Designing a minibinder against a Corynebacterium hydrolase

The target is a Corynebacterium protein of the alpha/beta hydrolase family, or possibly one domain of it. The site is formed by helices and loops, with hydrophobic side chains among polar and charged ones.

Target sequence: MPSLLGLVPRLLPRPRATSDGDRVVVLLHGTGSEPGVFHKLARALRAHDIRPLALAYGRRGTEDLDRSVEDIERQLLQIEAPTFDIVGHSLGGLLALRLAHRPALRGRIGTIVGLGAAWRGVPDHGSHRLTKKVLGESFVQVKTAEPFPAEVPEGVTIVSIVSDADKVVPSWSSRLGHVIELTGVSHSRLLHEVPVVLASLGVRARP

Starting binder, 73 residues: GEPYAAVYIEGDYLVIYSRDSDGNVSILEINLNDDDDDDFFEFLLRNDDDDDYDDLNDKVFIELIEVLDQVPD

Structure prediction before any mutation:
């Protein structure tokens, strides 16, 4: 049964993915979100001749996580470039990490940049029934009494961009690999920290 | 004015109220016990270059989590 957030229509256009370059960066949104949240980052990537591929999945990221991983995997396997990077916001970061452990994607993922990524889950409080109804099965599944195991996959670089002002994903969950700490940036505003994301992807600023 | 959001439960309803910096108000009421899907989330139109929408989105999402975390099964 779809969650209430999963039924809300997408309200932002998916960012244009065309670019003159061959490099691909995949963009994965979080719970109750949509590809259009990446509009600023996608514009910046295109300006650097990088193809931004902002994927839709799981009815705005609310569906079962295993099904969402399978859906995203099918989309990633269509990428012609031999390797690509991933930027994941919140739940999207957790999904990127899970995708990096999939045998079919071995050797395909270079860098994963997490923006307030829920690598290790979120605290398990309150009503699972109402959480499922409103936020979706995905949010029930990220609720955990103990942090999920999370390790940097062999051959993959992980960069965690975190902020002391993130009130959605706790710091014990959002830190994996190389950690970059920001001050005063809210959970959603992490999506707009374009310079630090580009730097984490090895992209030099242009004048 | 200053953007504002509130999420709360009133009776059988989850209520989501928001007001942007231009004074535009969105109110969504969701029946927690009804199987019918009769509401839509207009204020989820939240991604442009305006910091108001980023702040409102965070506020609503955090308050949703907090309200849902306080309700036992």
């Amino acid at each position: 049964m779809p969650s209430l957030l999963g039924l809300v229509p997408r309200l932002l256009p998916r960012p244009r993915a065309t670019s003159d370059g061959d490099r691909v960066v995949v963009l994965l949104h979080g719970t109750g979100s949509e590809p259009g949240v990446f509009h600023k980052l996608a514009r910046a990537l295109r300006a650097h001749d990088i193809r931004p591929l902002a994927l839709a999945y799981g009815r705005r990221g609310t569906e079962d996580l295993d099904r969402s991983v399978e859906d995203i995997e099918r989309q990633l396997l269509q990428i012609e470039a031999p390797t690509f990077d991933i930027v994941g916001h919140s739940l999207g970061g957790l999904l990127a990490l899970r995708l990096a452990h999939r045998p079919a994607l071995r050797g395909r993922i270079g860098t994963i940049v997490g923006l307030g990524a829920a690598w290790r889950g979120v605290p398990d409080h309150g009503s699972h029934r109402l959480t499922k109804k409103v936020l979706g099965e995905s949010f029930v599944q990220v609720k955990t009494a103990e942090p999920f195991p999370a390790e940097v996959p062999e051959g993959v670089t992980i960069v965690s961009i975190v902020s002391d002002a993130d009130k959605v994903v706790p710091s014990w969950s959002s830190r994996l690999g190389h950690v970059i700490e920001l001050t005063g940036v809210s959970h959603s505003r992490l999506l707009h920290e374009v310079p630090v994301v580009l730097a984490s992807l090895g992209v030099r600023a242009r004048p | 004015g200053e953007p504002y959001a509130a999420v709360y439960i009133e009776g059988d309803y989850l209520v989501i109220y928001s007001r942007d910096s231009d004074g535009n108000v969105s109110i969504l009421e969701i029946n927690l016990n009804d199987d019918d899907d009769d509401d839509f989330f207009e204020f989820l139109l939240r991604n442009d270059d305006d910091d108001d929408y980023d702040d409102l989105n965070d506020k609503v999402f955090i308050e949703l989590i907090e309200v849902l975390d306080q309700v036992p099964d």

Every structure and binding effect here comes from computation, not measurement. Each mutant is made from the baseline, the best design so far, and compared with it. Changes come in groups, so their individual effects can only be inferred. Residues belong to the binder unless assigned to the target.

What does L44A/I62E/I65M/L68H do to the starting design?

Prediction: Predicted affinity falls. In the baseline, L44 in helix 1 touches target V8. Along helix 2, I62 meets target K167 and V168, I65 meets target F139, and L68 lies against target L130, V134 and L135. The mutant cannot be placed reliably, perhaps because smaller or more polar side chains cover these surfaces poorly.

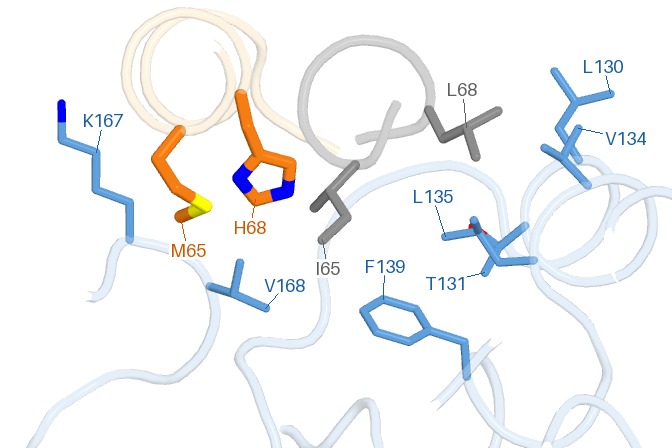
L68H/I65M is overlaid on the baseline near target L130, L135 and F139, with old side chains gray, new ones orange and target residues blue. In every panel, a dashed line is a polar contact in that particular model; the text goes by what most predictions agree on, which may be fewer bonds.

How does D37Y/L44F/N57Q/D58L fare?

Prediction: It lowers predicted affinity and leaves the binding position uncertain. D37 and L44 originally touch target L7 and V8, while N57 has no stable partner. D58 hydrogen-bonds to target S186 and S188, which a leucine side chain cannot do, making this a plausible cost.

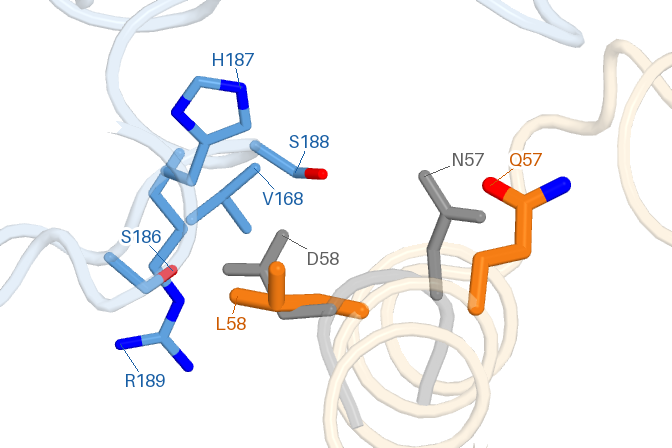
D58L/N57Q is overlaid near target S186 and S188.

What happens with F41I/D54Q/F61A/D73Y?

Prediction: Modelled affinity falls, with no dependable fit. Alanine removes the F61 ring from target L135, F139 and V168, probably leaving a hydrophobic gap. Also at stake are the contacts of F41 with target L4 and V8, D54 with target H192, and D73 with target S127 and H128.

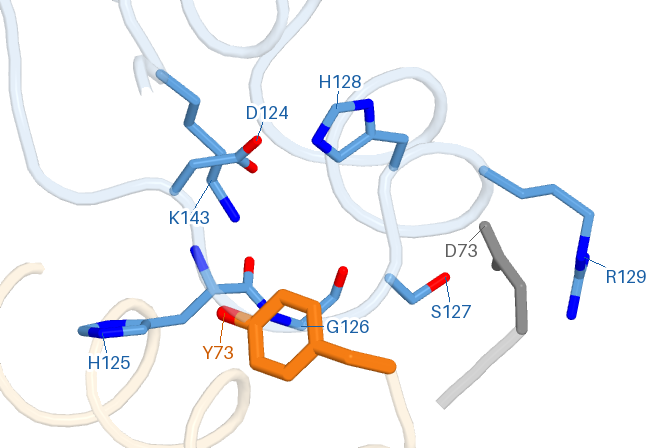
D73Y is overlaid near target S127 and H128.

And D37R/L44F/L64K/V71A?

Prediction: A fall in predicted affinity follows. Besides altering the contacts with target L7 and V8, the mutant puts a charge where L64 meets target V134 and L135, and trims V71 beside target L130. Burying lysine may be costly, though no reliable complex emerges to show it.

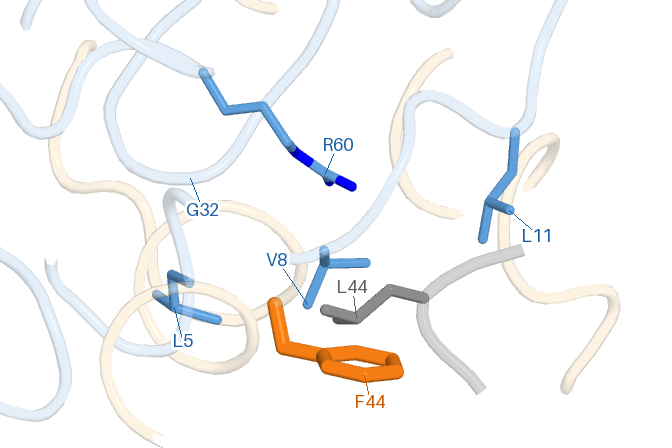
L44F is overlaid near target V8 and L11.

What is the effect of I30D/D37R/L68N/D69R?

Prediction: Computed affinity falls, and the placement is unclear. I30 and D37 start out against target L4 and L7. Making I30 and L68 polar may weaken their hydrophobic contacts, while D69R turns the salt-bridge partner of target K143 into a like charge.

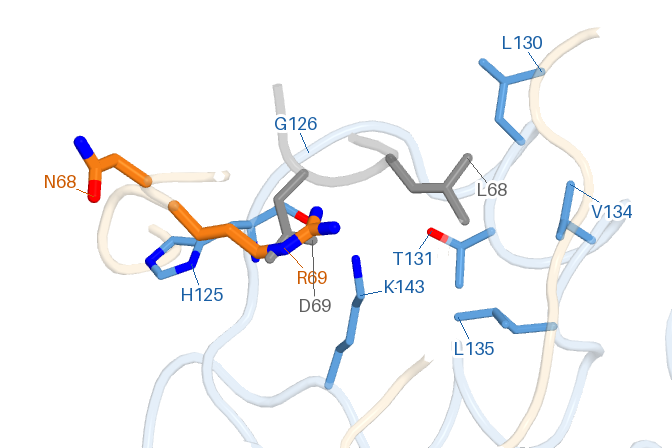
L68N/D69R is overlaid near target L130, L135 and K143.

How does I30R/L45P/N57G/D69L compare?

Prediction: Predicted affinity falls here too. The mutant replaces I30 and L45, which rest on target L4 and L11, and removes the charge facing target K143. Proline and glycine may also destabilize the helices, which could explain why no clear binding position appears.

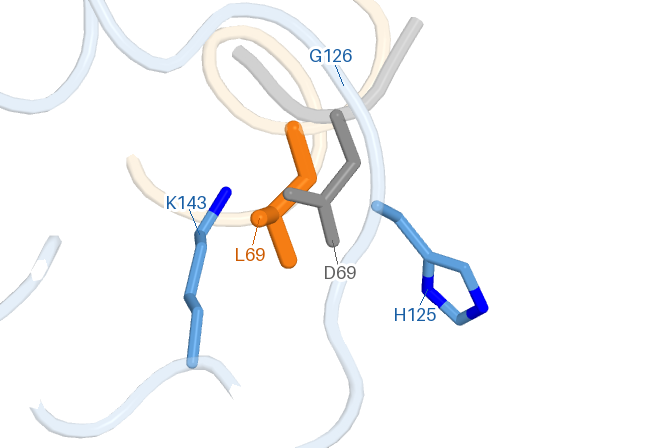
D69L is overlaid near target H125 and K143.

What comes of D37P/D51L/D54A/L68I?

Prediction: Predicted affinity rises sharply, and this mutant becomes the baseline. The binder shifts, with position 37 leaving target L7 to graze target K133. L51 has no lasting contact where aspartate brushed target R189, and A54 trades a hydrogen bond to target H192 for packing against target S188. I68 still meets target L130 and L135, but loses target V134 and a backbone hydrogen bond with target S127.

Elsewhere, I30 and L45 leave target L4 and L11, while F40 gains target V134 and L135 and F41 gains target T31. Better seating of these aromatic rings may explain the rise, perhaps aided by proline, which suits the start of a helix.

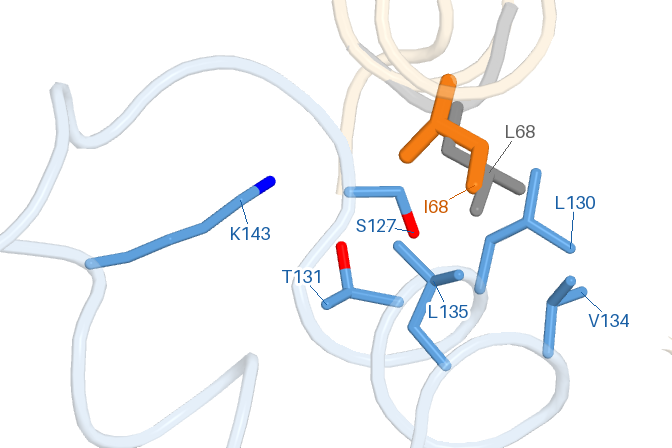
L68I is shown with target L130, V134 and L135.

What does L28H/D35G/D52A/I62K do to this baseline?

Prediction: Modelled affinity falls steeply, without a trustworthy placement. L28 and D52 have no stable partners in the baseline, and D35 only skims target K133. I62 rests on target K167 and V168, so lysine there might be repelled, although effects on the binder's fold are also possible.

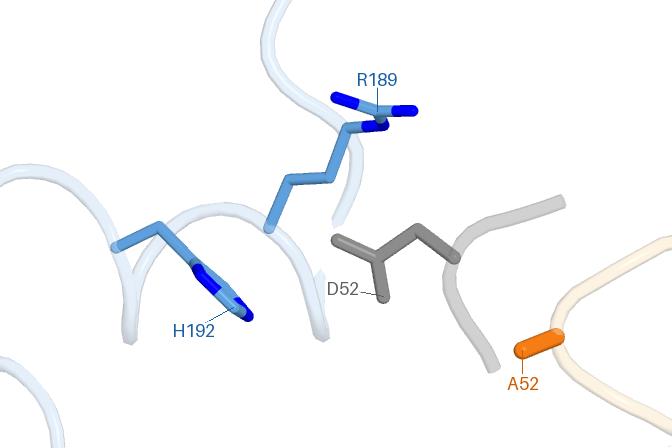
D52A is overlaid near target R189 and H192.

How about I16V/D34L/D38S/F61L?

Prediction: There is a large fall in predicted affinity, and the fit is uncertain. I16 has no regular contact, but D34 and D38 form salt bridges with target K133. Removing those charges while shrinking F61 against target L135, F139 and V168 may loosen separate parts of the interface at once.

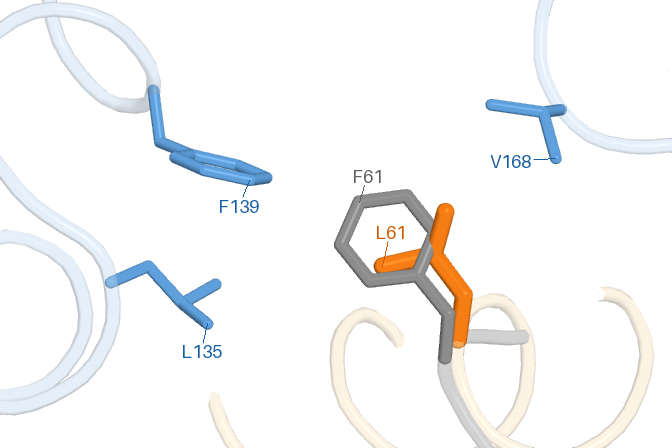
F61L is shown with target L135, F139 and V168.

Where does E42M/L44N/R46W/P72S lead?

Prediction: Computed affinity falls a long way, with no settled complex. Tryptophan cannot keep the salt bridge from R46 to target E34. E42 and L44 merely brush target P9, as P72 does target S127, so their contacts explain little. A polar residue at 44 might disturb the binder's own packing.

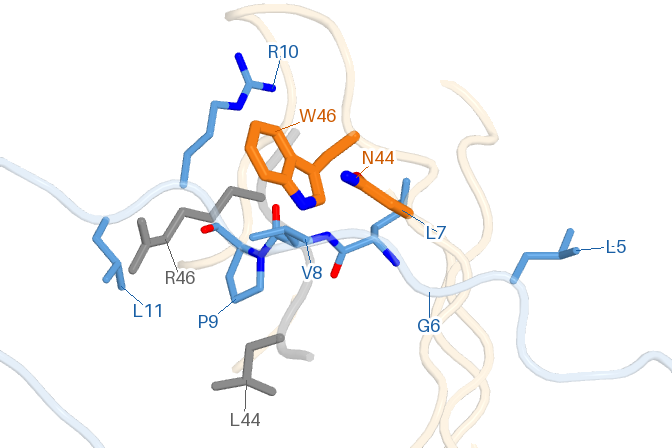
R46W/L44N is overlaid near target V8, P9 and R10.

What follows from I27T/R46E/F61L/D69S?

Prediction: Predicted affinity falls heavily, and the mutant's position is unresolved. I27 touches target S3 in the baseline, and D69 touches target H125. Likely costs include a negative charge facing target E34 and the loss of the ring at 61.

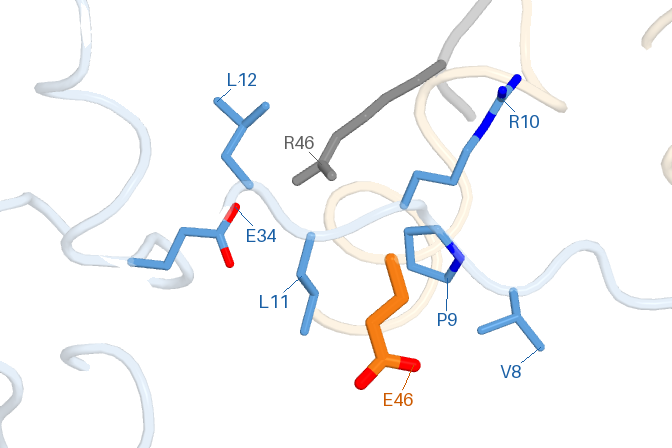
R46E is overlaid near target R10 and E34.

How does D36G/E42D/D48A/F61L turn out?

Prediction: Again the fall in modelled affinity is large. Beforehand, the D36 backbone hydrogen-bonds to target K133, while E42 and D48 graze target P9 and R10. The new contacts cannot be trusted. Every mutant with F61L has fared badly, which suggests a need for phenylalanine without isolating it.

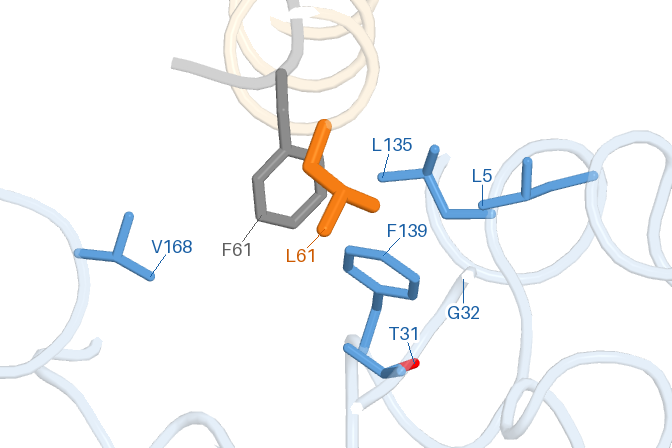
F61L is shown among target T31, L135, F139 and V168.

What about P37W/F41W/L45W/D55T?

Prediction: Predicted affinity falls sharply, with no convincing fit. P37 and L45 only lightly touch target K133 and L7, but F41 nestles among target T31, G32, T62 and L135, where tryptophan may be too bulky. Threonine also lacks the charge that pairs D55 with target R189.

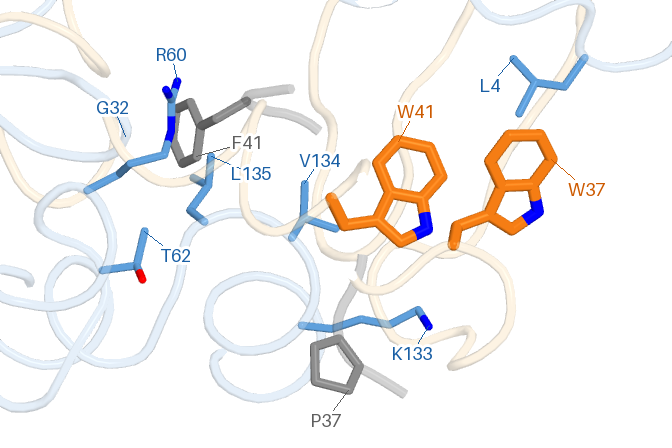
F41W/P37W is overlaid near target G32, T62 and K133.

What does Y8F/S26M/F41Y/F61Y bring?

Prediction: Computed affinity falls far below the baseline's. The binder moves, and Y41 abandons the patch around target T31 to meet target V8 and P9 and hydrogen-bond to the backbone of target L7. Y61 leaves target L135, F139 and V168 for target L5. F40 loses target L135, R46 loses target E34, and neither F8 nor M26 holds a contact. The added hydroxyls may fit poorly where the phenylalanines sat.

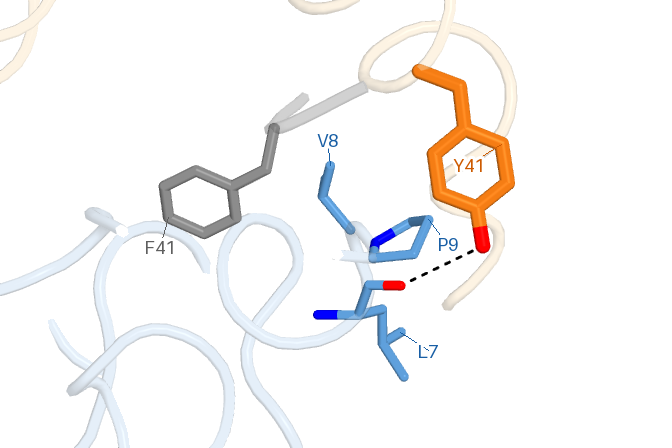
F41Y is shown near target L7, V8 and P9, with the old binder overlaid on the new pose.

How does I30F/D34K/D39A/E42D fare?

Prediction: A large rise in predicted affinity makes this the baseline. F30 lies against target K133 and V134, as isoleucine did, but offers more surface. K34 gives up the salt bridge to target K133, and position 39 still has no stable partner. D42 pairs with target R60, whereas glutamate only skimmed target P9.

As the binder shifts, P37 settles against target K133 and V134, and the D35 backbone hydrogen-bonds to target K133. R46 loses its salt bridge with target E34. The gains apparently outweigh the losses, so the old salt bridges at 34 and 46 seem dispensable. E42D also appeared in a losing mutant, a reminder that the accompanying changes matter.

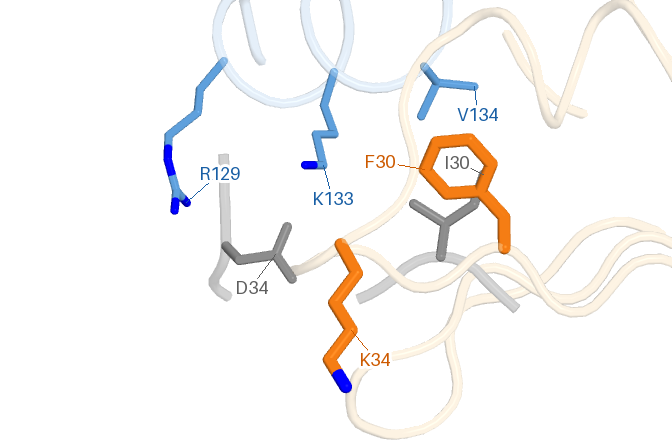
I30F/D34K is shown with target K133 and V134.

What happens with V25Y/N33Q/D42Q/D48W?

Prediction: Modelled affinity falls steeply, leaving no reliable placement. V25 and D48 have no lasting contacts, and N33 just reaches target K133. The clearest suspect is neutral glutamine at 42, which cannot keep the salt bridge to target R60.

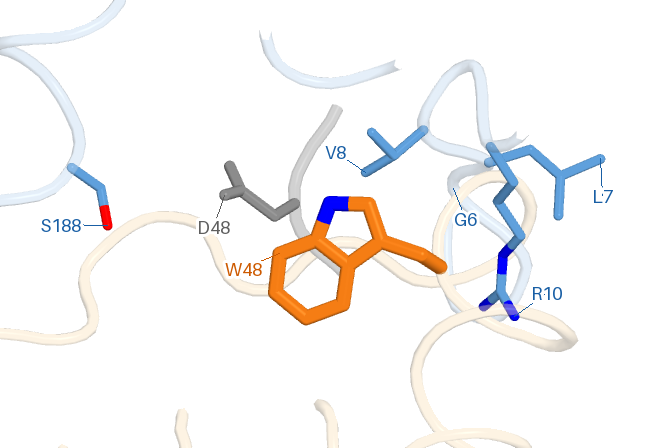
D48W is overlaid near target L7, V8 and R10.

What is the effect of L14R/D52E/I65V/I68R?

Prediction: It greatly lowers predicted affinity, and the complex is poorly defined. Arginines replace L14 against target V134 and I68 against target L130, probably a poor match for those nonpolar surfaces. The subtler changes may disturb the D52 salt bridge with target R189 and the packing of I65 on target F139.

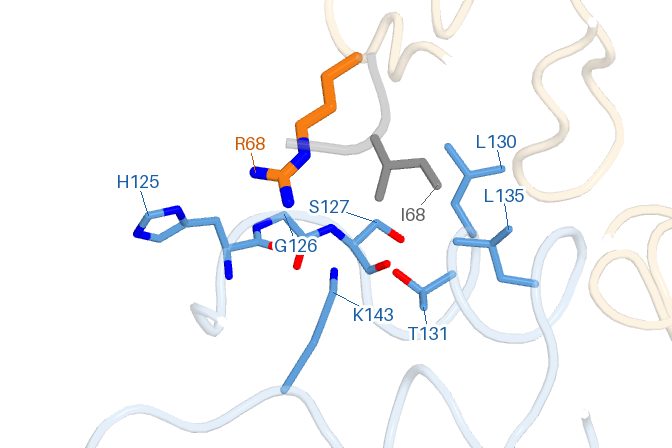
I68R is overlaid near target S127, L130 and K143.

And V25M/S26M/N33Q/I62Q?

Prediction: Computed affinity falls sharply, with the binding position in doubt. V25 and S26 lack stable partners, and N33 only grazes target K133. I62 packs against target K167 and V168. Glutamate, lysine and glutamine there all occur in losing mutants, suggesting that hydrophobic shape matters more than charge.

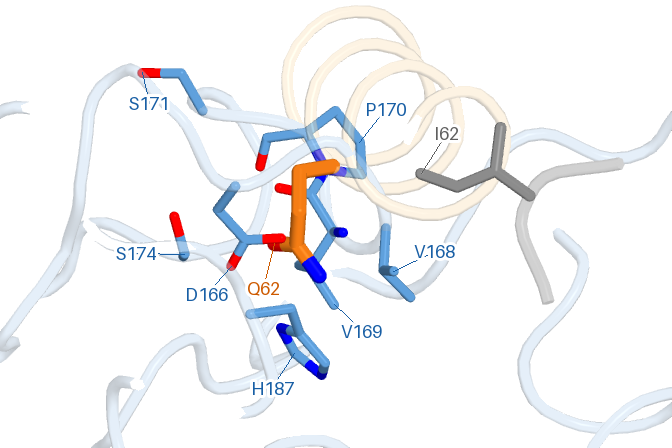
I62Q is overlaid near target D166 and V168.

The best design overall carries D37P/D51L/D54A/L68I together with I30F/D34K/D39A/E42D. Its predicted affinity is far above the starting design's, and its interface is modelled with confidence.

Final binder: GEPYAAVYIEGDYLVIYSRDSDGNVSILEFNLNKDDPDAFFDFLLRNDDDLDYADLNDKVFIELIEVIDQVPD

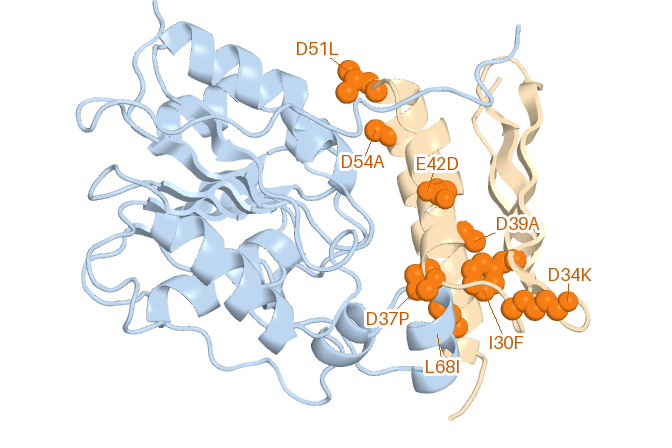
The final complex has the target in pale blue, the binder in pale orange and the changed side chains as orange spheres.

For this target, the predictions favor a broad hydrophobic face. On helix 2, F61, I62, L64, I65 and I68 cover target L130, V134, L135, F139 and V168. On helix 1, P37 and F40 meet target V134 and L135, and F41 reaches target T31, G32 and T62. L14 and F30 add packing on target V134 from the strands.

Around that face, they favor well-placed acids: D38 for target R59 and R60, D42 for target R60, D52 and D55 for target R189, and D58 for hydrogen bonds with target S186, H187 and S188. Near the binder's end, D73 and the backbones of I68 and V71 hydrogen-bond to target S127.

Although no change is tested alone, the predictions argue against polar or charged side chains at 14, 62, 64 and 68, against shrinking or enlarging the phenylalanines at 41 and 61, and against removing the negative charge at 42, 55 and 58.